Scientist: How does this starting design, a 77-residue minibinder, sit on its target, a protein-tyrosine phosphatase from Mucoromycotina?

Target: MPGLPPLIPPFRFAAVEDNVFRGGFPKLRNLRFIKRLHLKTLLSLTPDPLPEEIQQFCNEQDITMIHLKVDKMKEDNIPLTYTRTIVAIQTIIDPTNLPIYIHCLDGSDVIGLVVGCLRKLEMWNTSSAMGEYLR

Starting design: MSEEERREMERRIAFRERVMRAVREALDSASDEDRPELERFLERFEAAKASGSSSSFDEFMDVAIEFTVFLFFRSRR

Colleague: Binder helix 3 lays Ile65, Val69, Phe72 and Phe73 across a largely hydrophobic surface, while helix 1 gathers Phe15, Arg18, Val19 and Ala22 around the target's Trp124. Residues numbered above 77 always belong to the target. All structures and outcomes here are computed predictions, and real binding may differ. Each mutant is compared with the template, the best design so far.

Scientist: Binder Arg18 rests on Trp124 and hydrogen-bonds to its backbone, while Phe67 grazes it. Is Arg18→Thr + Phe67→Gln better, worse or a tie?

Colleague: Far worse, by prediction. Thr18 only brushes Ser127, Ser128 and Arg135, and Gln67 has no lasting contact. The binder shifts, and Leu71 and Phe72 leave Lys120. Threonine may be too short to replace arginine's anchor.

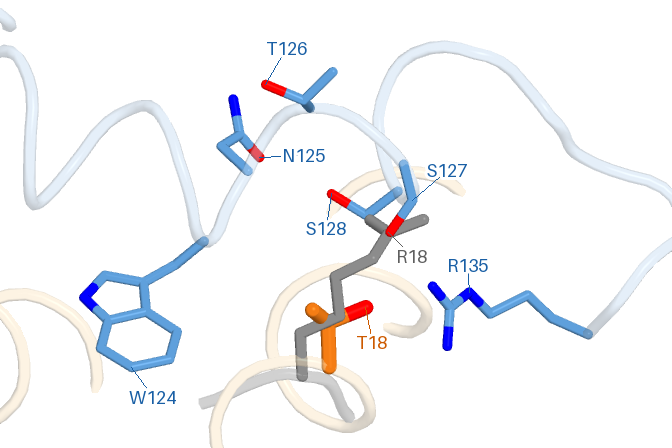
Arg18→Thr near target Trp124, Ser127 and Arg135, with the old side chain gray, the new one orange and target residues blue. These views use one predicted model apiece and draw its polar contacts as dashes; the text counts only contacts that most of the models share.

Scientist: Any benefit from Phe15→Leu + Asp62→Asn + Phe67→Tyr + Phe72→Arg? Phe15 lies against Trp124, Asp62 and Phe67 graze Gln90 and Trp124 respectively, and Phe72 covers Leu113, Gly116, Cys117 and Lys120.

Colleague: None, it's a predicted liability. Tyr67 settles against Trp124 and Asn62 changes little, but Leu15 scarcely reaches Trp124, Arg72 keeps only Leu113 and Cys117, and Leu71 loses Lys120. Losing ring 15 or placing positive charge near that lysine could be responsible.

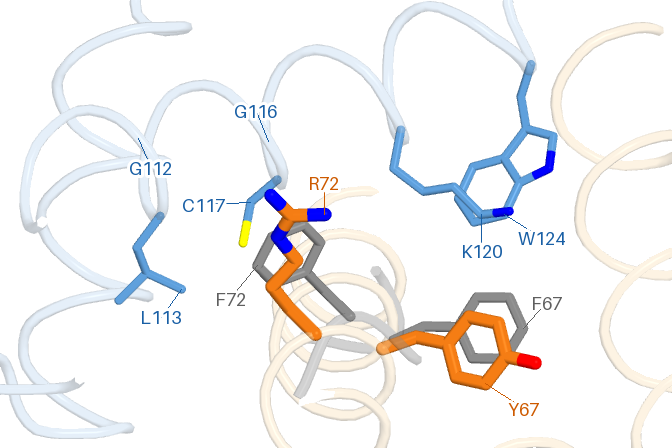
Phe72→Arg and Phe67→Tyr with target Leu113, Cys117, Lys120 and Trp124.

Scientist: Up, down or flat after Phe15→His + Ala64→Met + Glu66→Met + Leu71→Met? Phe15 meets Trp124, Ala64 brushes Leu121, Glu66 touches Ile86 and bonds through its backbone to Tyr82, and Leu71 meets Lys120.

Colleague: Predicted binding is sharply down. His15 bonds to Trp124's backbone, Met64 meets Leu121 and Trp124, and Met66 keeps the old contacts. However, Met71 disengages, and Arg18 stops packing against Trp124 while gaining a bond to Ser127. These mixed changes don't clearly explain the drop.

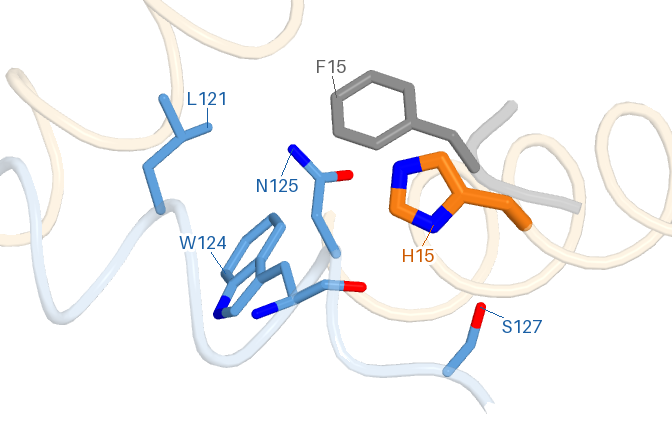
Phe15→His with target Leu121, Trp124 and Asn125.

Scientist: Thr68 touches Lys120 and Leu121 and hydrogen-bonds to Trp124. Val69 sits among Tyr82, Thr85 and Ile86. Does Thr68→Leu + Val69→Trp impair binding?

Colleague: Yes, severely in the prediction, and no reliable pose emerges. These central sites probably lack room for so much added bulk.

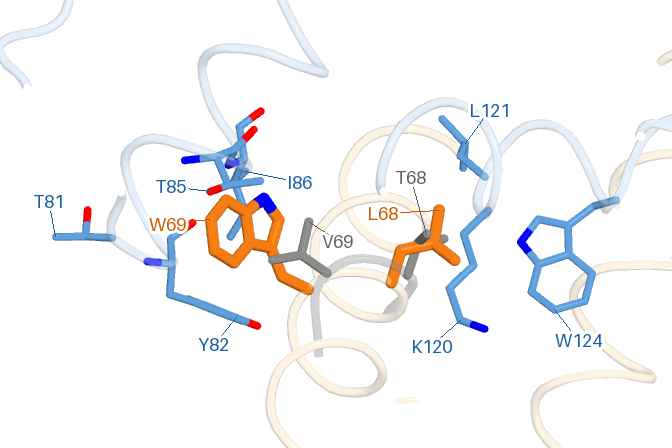
Val69→Trp and Thr68→Leu overlaid on the template's pose, with target Tyr82, Ile86, Leu121 and Trp124.

Scientist: Does Arg18→Tyr + Ile65→Asn + Thr68→Ile + Phe72→Arg make it stick better? Arg18 and Thr68 bond to Trp124, Phe72 covers the Cys117 area, and Ile65 touches Ile86, Ile89, Gln90, Ile93 and Leu121.

Colleague: No, expected binding is much worse, with no trustworthy placement. Putting polar asparagine into a greasy patch is one plausible cost, and removing the arginine anchor is another.

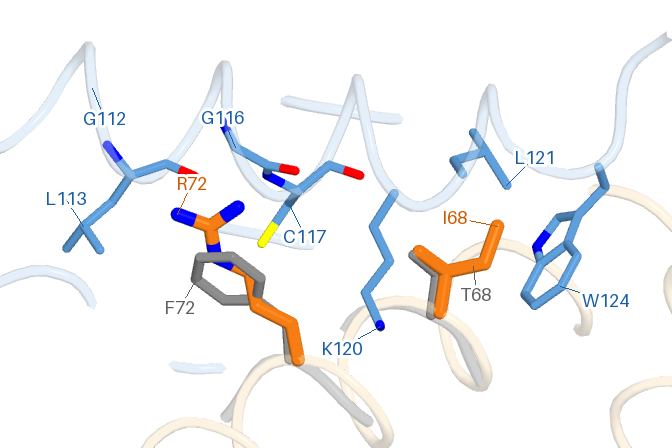
Phe72→Arg and Thr68→Ile overlaid on the template's pose, with target Leu113, Cys117, Lys120 and Trp124.

Scientist: How would you tag Ala64→Leu + Phe67→Asn + Leu71→Gln + Phe72→Leu: better, worse or tie? Ala64 skims Leu121, Phe67 skims Trp124, and Leu71 and Phe72 share Lys120.

Colleague: Worse, by a large computed margin. The pose is uncertain, so I can only suspect that polar residues at 67 and 71 erode the helix's hydrophobic face.

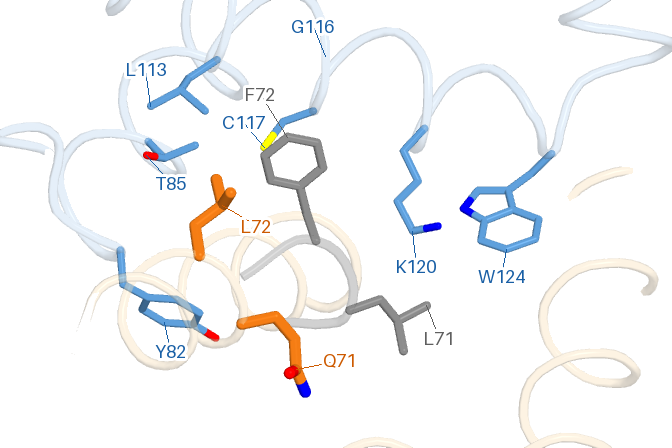
Phe72→Leu and Leu71→Gln overlaid on the template's pose, with target Leu113, Cys117 and Lys120.

Scientist: Is anything gained from Arg18→Lys + Val19→Ser + Ile65→Leu + Phe72→Leu? Arg18 and Val19 flank Trp124, Ile65 occupies the Ile89 patch, and Phe72 lies over Cys117.

Colleague: No, a heavy loss is predicted, without a dependable pose. Even conservative swaps alter branching or hydrogen-bond geometry, and serine may weaken the nonpolar surroundings of Trp124.

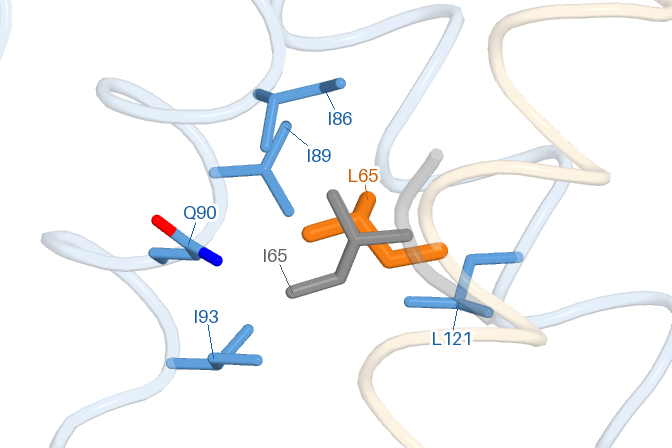
Ile65→Leu with target Ile86, Ile89, Ile93 and Leu121.

Scientist: Glu66 contacts Tyr82 and Ile86, and Leu71 leans on Lys120. Which way does binding move with Glu66→Leu + Leu71→Met?

Colleague: Down, as modelled. Leu66 keeps Ile86 but loses the backbone bond to Tyr82, and Met71 hardly reaches Lys120. Leucine has the same backbone groups, so a subtle change in helix seating may be involved.

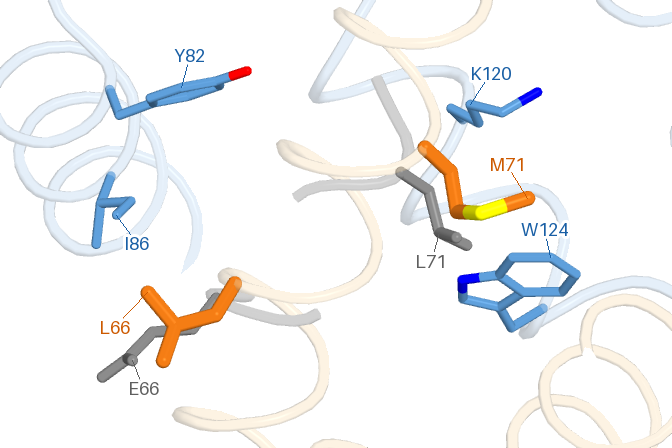
Glu66→Leu and Leu71→Met with target Tyr82, Ile86 and Lys120.

Scientist: Does Glu66→Ile + Phe73→Asn harm binding? Glu66 has that Tyr82 bond, and Phe73 lies across Thr81, Tyr82 and Thr85.

Colleague: Yes, predicted binding is impaired. Ile66 touches Tyr82 and Ile86 without the bond, Asn73 merely grazes Leu113, and Val69 loses Ile86. A small amide probably cannot replace the ring's broad surface.

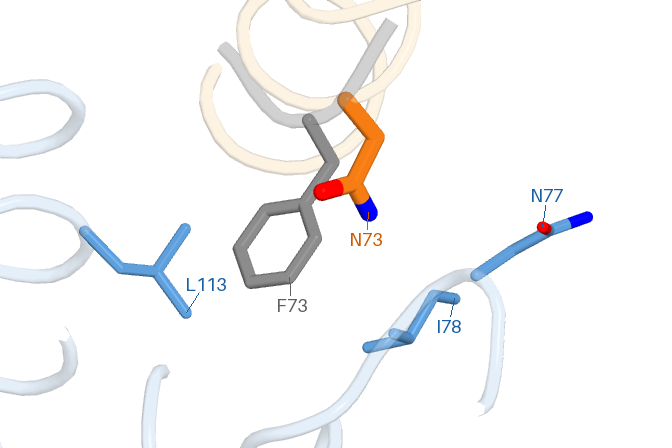
Phe73→Asn with target Asn77, Ile78 and Leu113, the old binder overlaid on the new pose.

Scientist: Would Val19→Ile + Glu66→Ala + Phe67→Glu + Phe73→Tyr hold on more tightly? Val19 and, faintly, Phe67 touch Trp124, while Glu66 and Phe73 meet Tyr82.

Colleague: No, computed binding is far weaker, and the placement is unresolved. Charge near Trp124 or crowding at 19 or 73 might contribute.

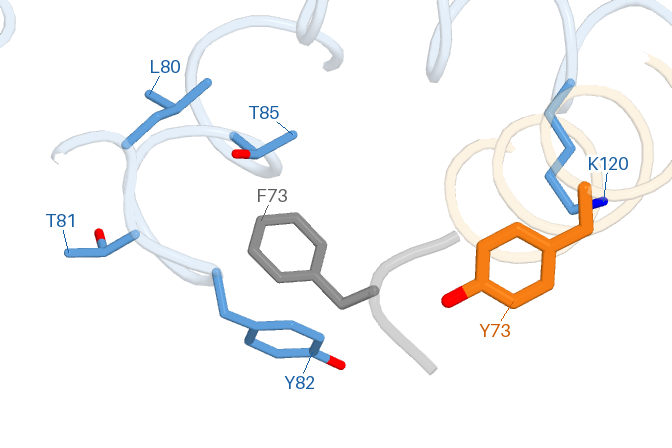
Phe73→Tyr overlaid on the template's pose, with target Thr81, Tyr82 and Thr85.

Scientist: Better, worse or tie for Ala22→Gly + Ile65→Ser + Phe72→Leu + Phe73→Glu? Their present partners include Trp124, Ile89, Cys117 and Tyr82, respectively.

Colleague: Much worse in the prediction, with no credible pose. Serine and glutamate likely strip away hydrophobic packing, and glycine can loosen a helix.

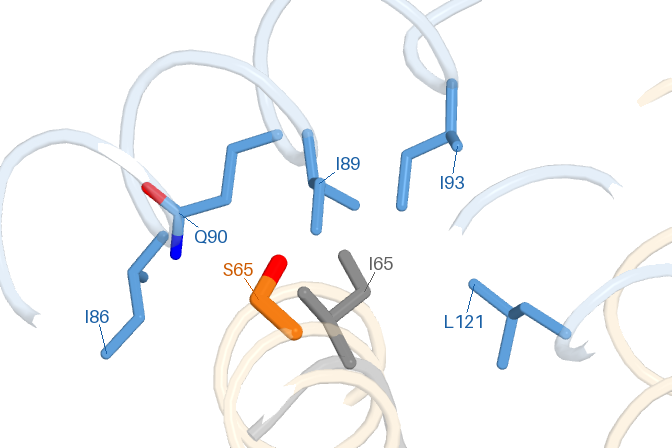
Ile65→Ser with target Ile89, Gln90, Ile93 and Leu121.

Scientist: Phe15 and Val19 border Trp124. Val69 presses against Tyr82, Thr85 and Ile86, and Phe70 skims Tyr82. Any advantage in Phe15→Met + Val19→Ala + Val69→Ile + Phe70→Trp?

Colleague: None, it's a major predicted liability, and no pose is convincing. The mutant may leave gaps around Trp124 while crowding the Tyr82 side.

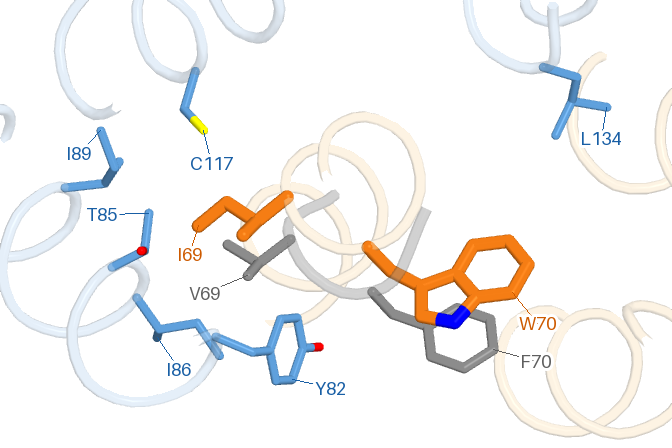
Val69→Ile and Phe70→Trp with target Tyr82, Thr85 and Ile86.

Scientist: Up, down or flat with Ala14→Arg + Thr68→Val? Ala14 has no stable target contact, while Thr68 touches Lys120 and Leu121 and bonds to Trp124.

Colleague: Up, by prediction, so this becomes the template. Arg14 stays unengaged. Val68 nestles against Cys117, Lys120, Leu121 and Trp124, although Leu71 loses Lys120. Valine replaces threonine's hydroxyl with a methyl group at similar size, suggesting that nonpolar fit matters more here than the hydrogen bond.

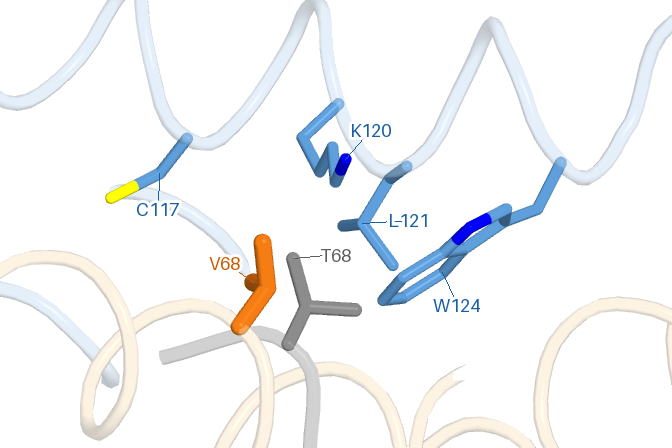
Thr68→Val with target Cys117, Lys120, Leu121 and Trp124.

Scientist: Is binding impaired by Met9→Gln + Met61→His + Val68→Ala + Arg76→Met? Val68 sits as you describe, Met9 is unengaged, Met61 now grazes Ile93 and Leu121, and Arg76 meets Ile78.

Colleague: Not at all, it's predicted to improve, and all four mutations carry forward. Gln9 and His61 behave like their predecessors, and Met76 brushes Leu113. Ala68 retains Lys120, Leu121 and Trp124. Phe15 gains Leu121 and Val69 gains Cys117, though Ile65 loses Ile86 and Phe72 loses Lys120. Alanine may let the helix settle closer, but its effect isn't isolated.

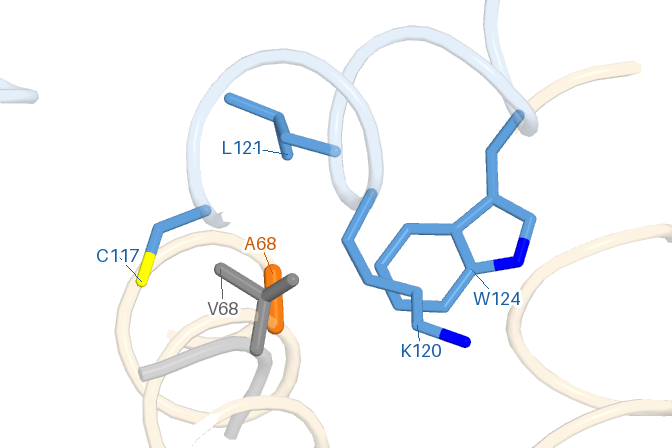
Val68→Ala with target Cys117, Lys120, Leu121 and Trp124.

Scientist: Ala22 touches Trp124, Phe72 covers Leu113, Gly116 and Cys117, and Arg16 and Arg74 lack steady partners. Does Arg16→Met + Ala22→Ser + Phe72→Pro + Arg74→Ala stick better?

Colleague: Yes, modelled binding improves, making this the template. Ser22 adds a hydrogen bond to Trp124, Pro72 touches just Cys117, and Met16 and Ala74 remain unengaged. Ile65 picks up Gln90, and Leu71 regains Lys120. The serine bond plausibly helps, and proline, usually disruptive in helices, may be tolerated this near the chain's end.

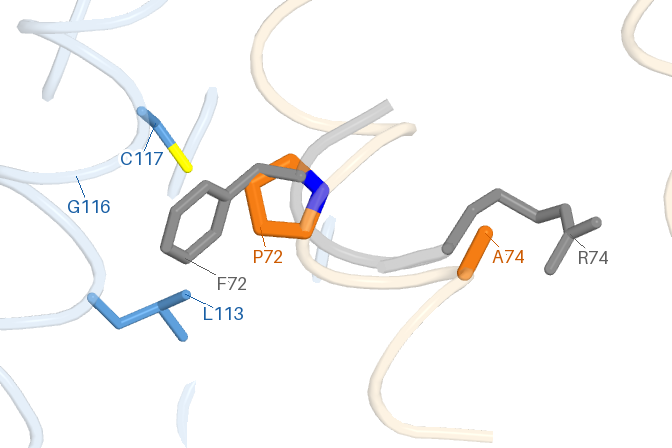
Phe72→Pro and Arg74→Ala with target Leu113, Gly116 and Cys117.

Scientist: Phe15, Arg18 and Ala68 all contact Trp124, and Glu66 meets Tyr82 and Ile86. Is Phe15→Leu + Arg18→His + Glu66→Asp + Ala68→Asn better, worse or tied?

Colleague: Far worse, as computed. The binder shifts, His18 disengages, Leu15 only skims the target, and Asn68 keeps Trp124 alone. Asp66 adds a bond to Gln90, but Trp124 loses Val19's packing and Ser22's bond. Dismantling the tryptophan's enclosure probably outweighs the gains.

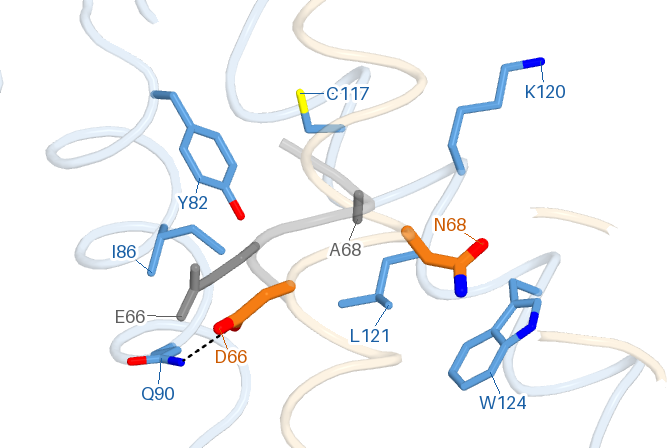
Ala68→Asn and Glu66→Asp with target Tyr82, Gln90, Leu121 and Trp124.

Scientist: Any benefit from Phe15→Leu + Arg18→Tyr? Phe15 spans Leu121, Trp124 and Asn125, while Arg18 holds Trp124 and touches Ser127.

Colleague: None, expected binding falls steeply. Leu15 trades Leu121 for Ser128. Tyr18 leaves Trp124 for Ser127, Ser128 and a bond to Gly131's backbone. Contacts farther along the target seem a poor substitute for the original grip.

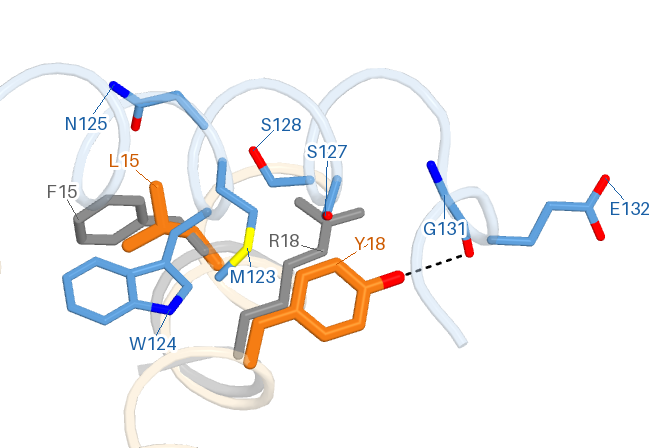
Arg18→Tyr and Phe15→Leu with target Trp124, Ser127, Ser128 and Gly131.

Scientist: Does binding rise, fall or hold with Val19→Leu + Ser22→Tyr + Glu66→Tyr + Leu71→Tyr? Val19, Ser22 and Leu71 surround Trp124, and Glu66 rests on Ile86.

Colleague: It's predicted to fall a long way, leaving no reliable pose. Every replacement is larger, so overcrowding around Trp124 is a reasonable guess.

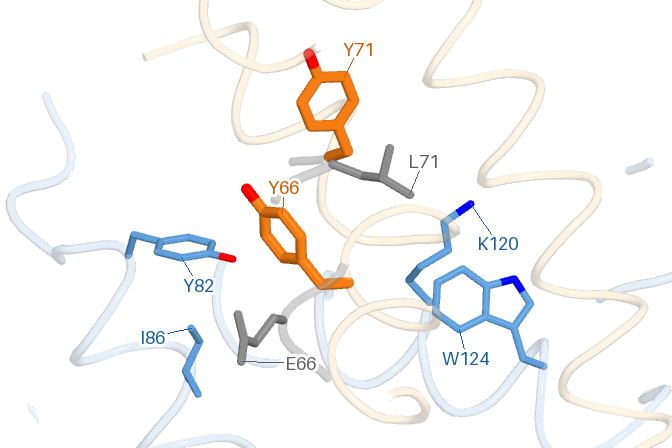
Glu66→Tyr and Leu71→Tyr overlaid on the template's pose, with target Tyr82, Ile86, Lys120 and Trp124.

Scientist: Does Ser22→Thr + Glu66→Arg + Ala68→Val + Leu71→Tyr weaken binding? Ser22 bonds to Trp124 and Glu66 to Tyr82, while Ala68 and Leu71 both touch Lys120 and Trp124.

Colleague: Yes, greatly, according to the prediction. Thr22 and Arg66 preserve the old contacts, Val68 trades Leu121 for Cys117, and Tyr71 finds no steady partner. Arg18 loses Ser127, and Ile65 loses Gln90. Valine at 68 is tolerated in an earlier template, so Tyr71 or the combined bulk may be the problem.

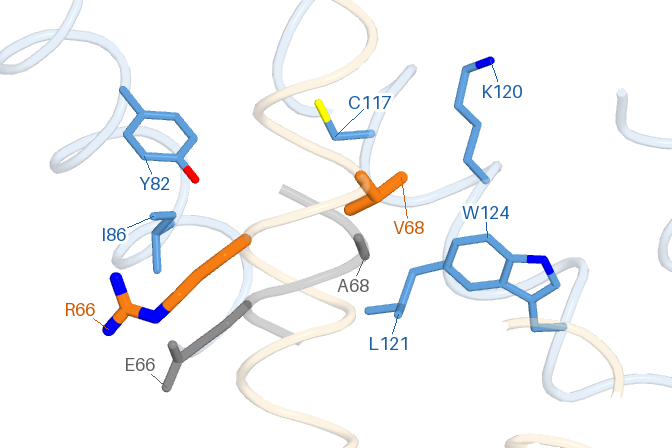
Ala68→Val and Glu66→Arg with target Tyr82, Ile86, Cys117 and Trp124.

Scientist: Which design comes out best overall?

Colleague: The template carrying Met9→Gln + Ala14→Arg + Arg16→Met + Ala22→Ser + Met61→His + Thr68→Ala + Phe72→Pro + Arg74→Ala + Arg76→Met. Its predicted binding is far better than the starting design's, and its interface is modelled with confidence.

Final design: MSEEERREQERRIRFMERVMRSVREALDSASDEDRPELERFLERFEAAKASGSSSSFDEFHDVAIEFAVFLPFASMR

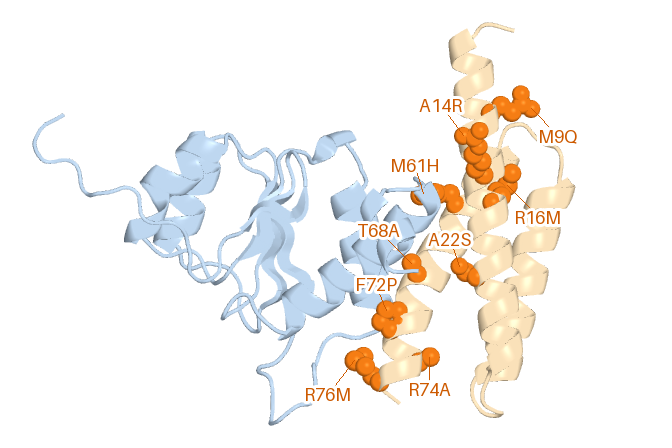
The final complex, with the target pale blue, the binder pale orange and side chains that differ from the start as orange spheres.

Scientist: So what does this target want from a binder?

Colleague: The predictions favor a snug enclosure for target Trp124: aromatic Phe15, Arg18 reaching its backbone, compact Val19 and a small residue at 22, with serine adding a hydrogen bond. On binder helix 3, they favor a small nonpolar residue at 68, Ile65 and Val69 on the hydrophobic surface, Leu71 beside Lys120, and Phe73 and the backbone of Glu66 at Tyr82. Position 72 can do without its ring.

They disfavor extra bulk around Trp124 or at 69, polar replacements at 65 and 73, and giving up Phe15 or Arg18 for contacts elsewhere. Because the mutations come in groups, each preference for a single position remains an inference.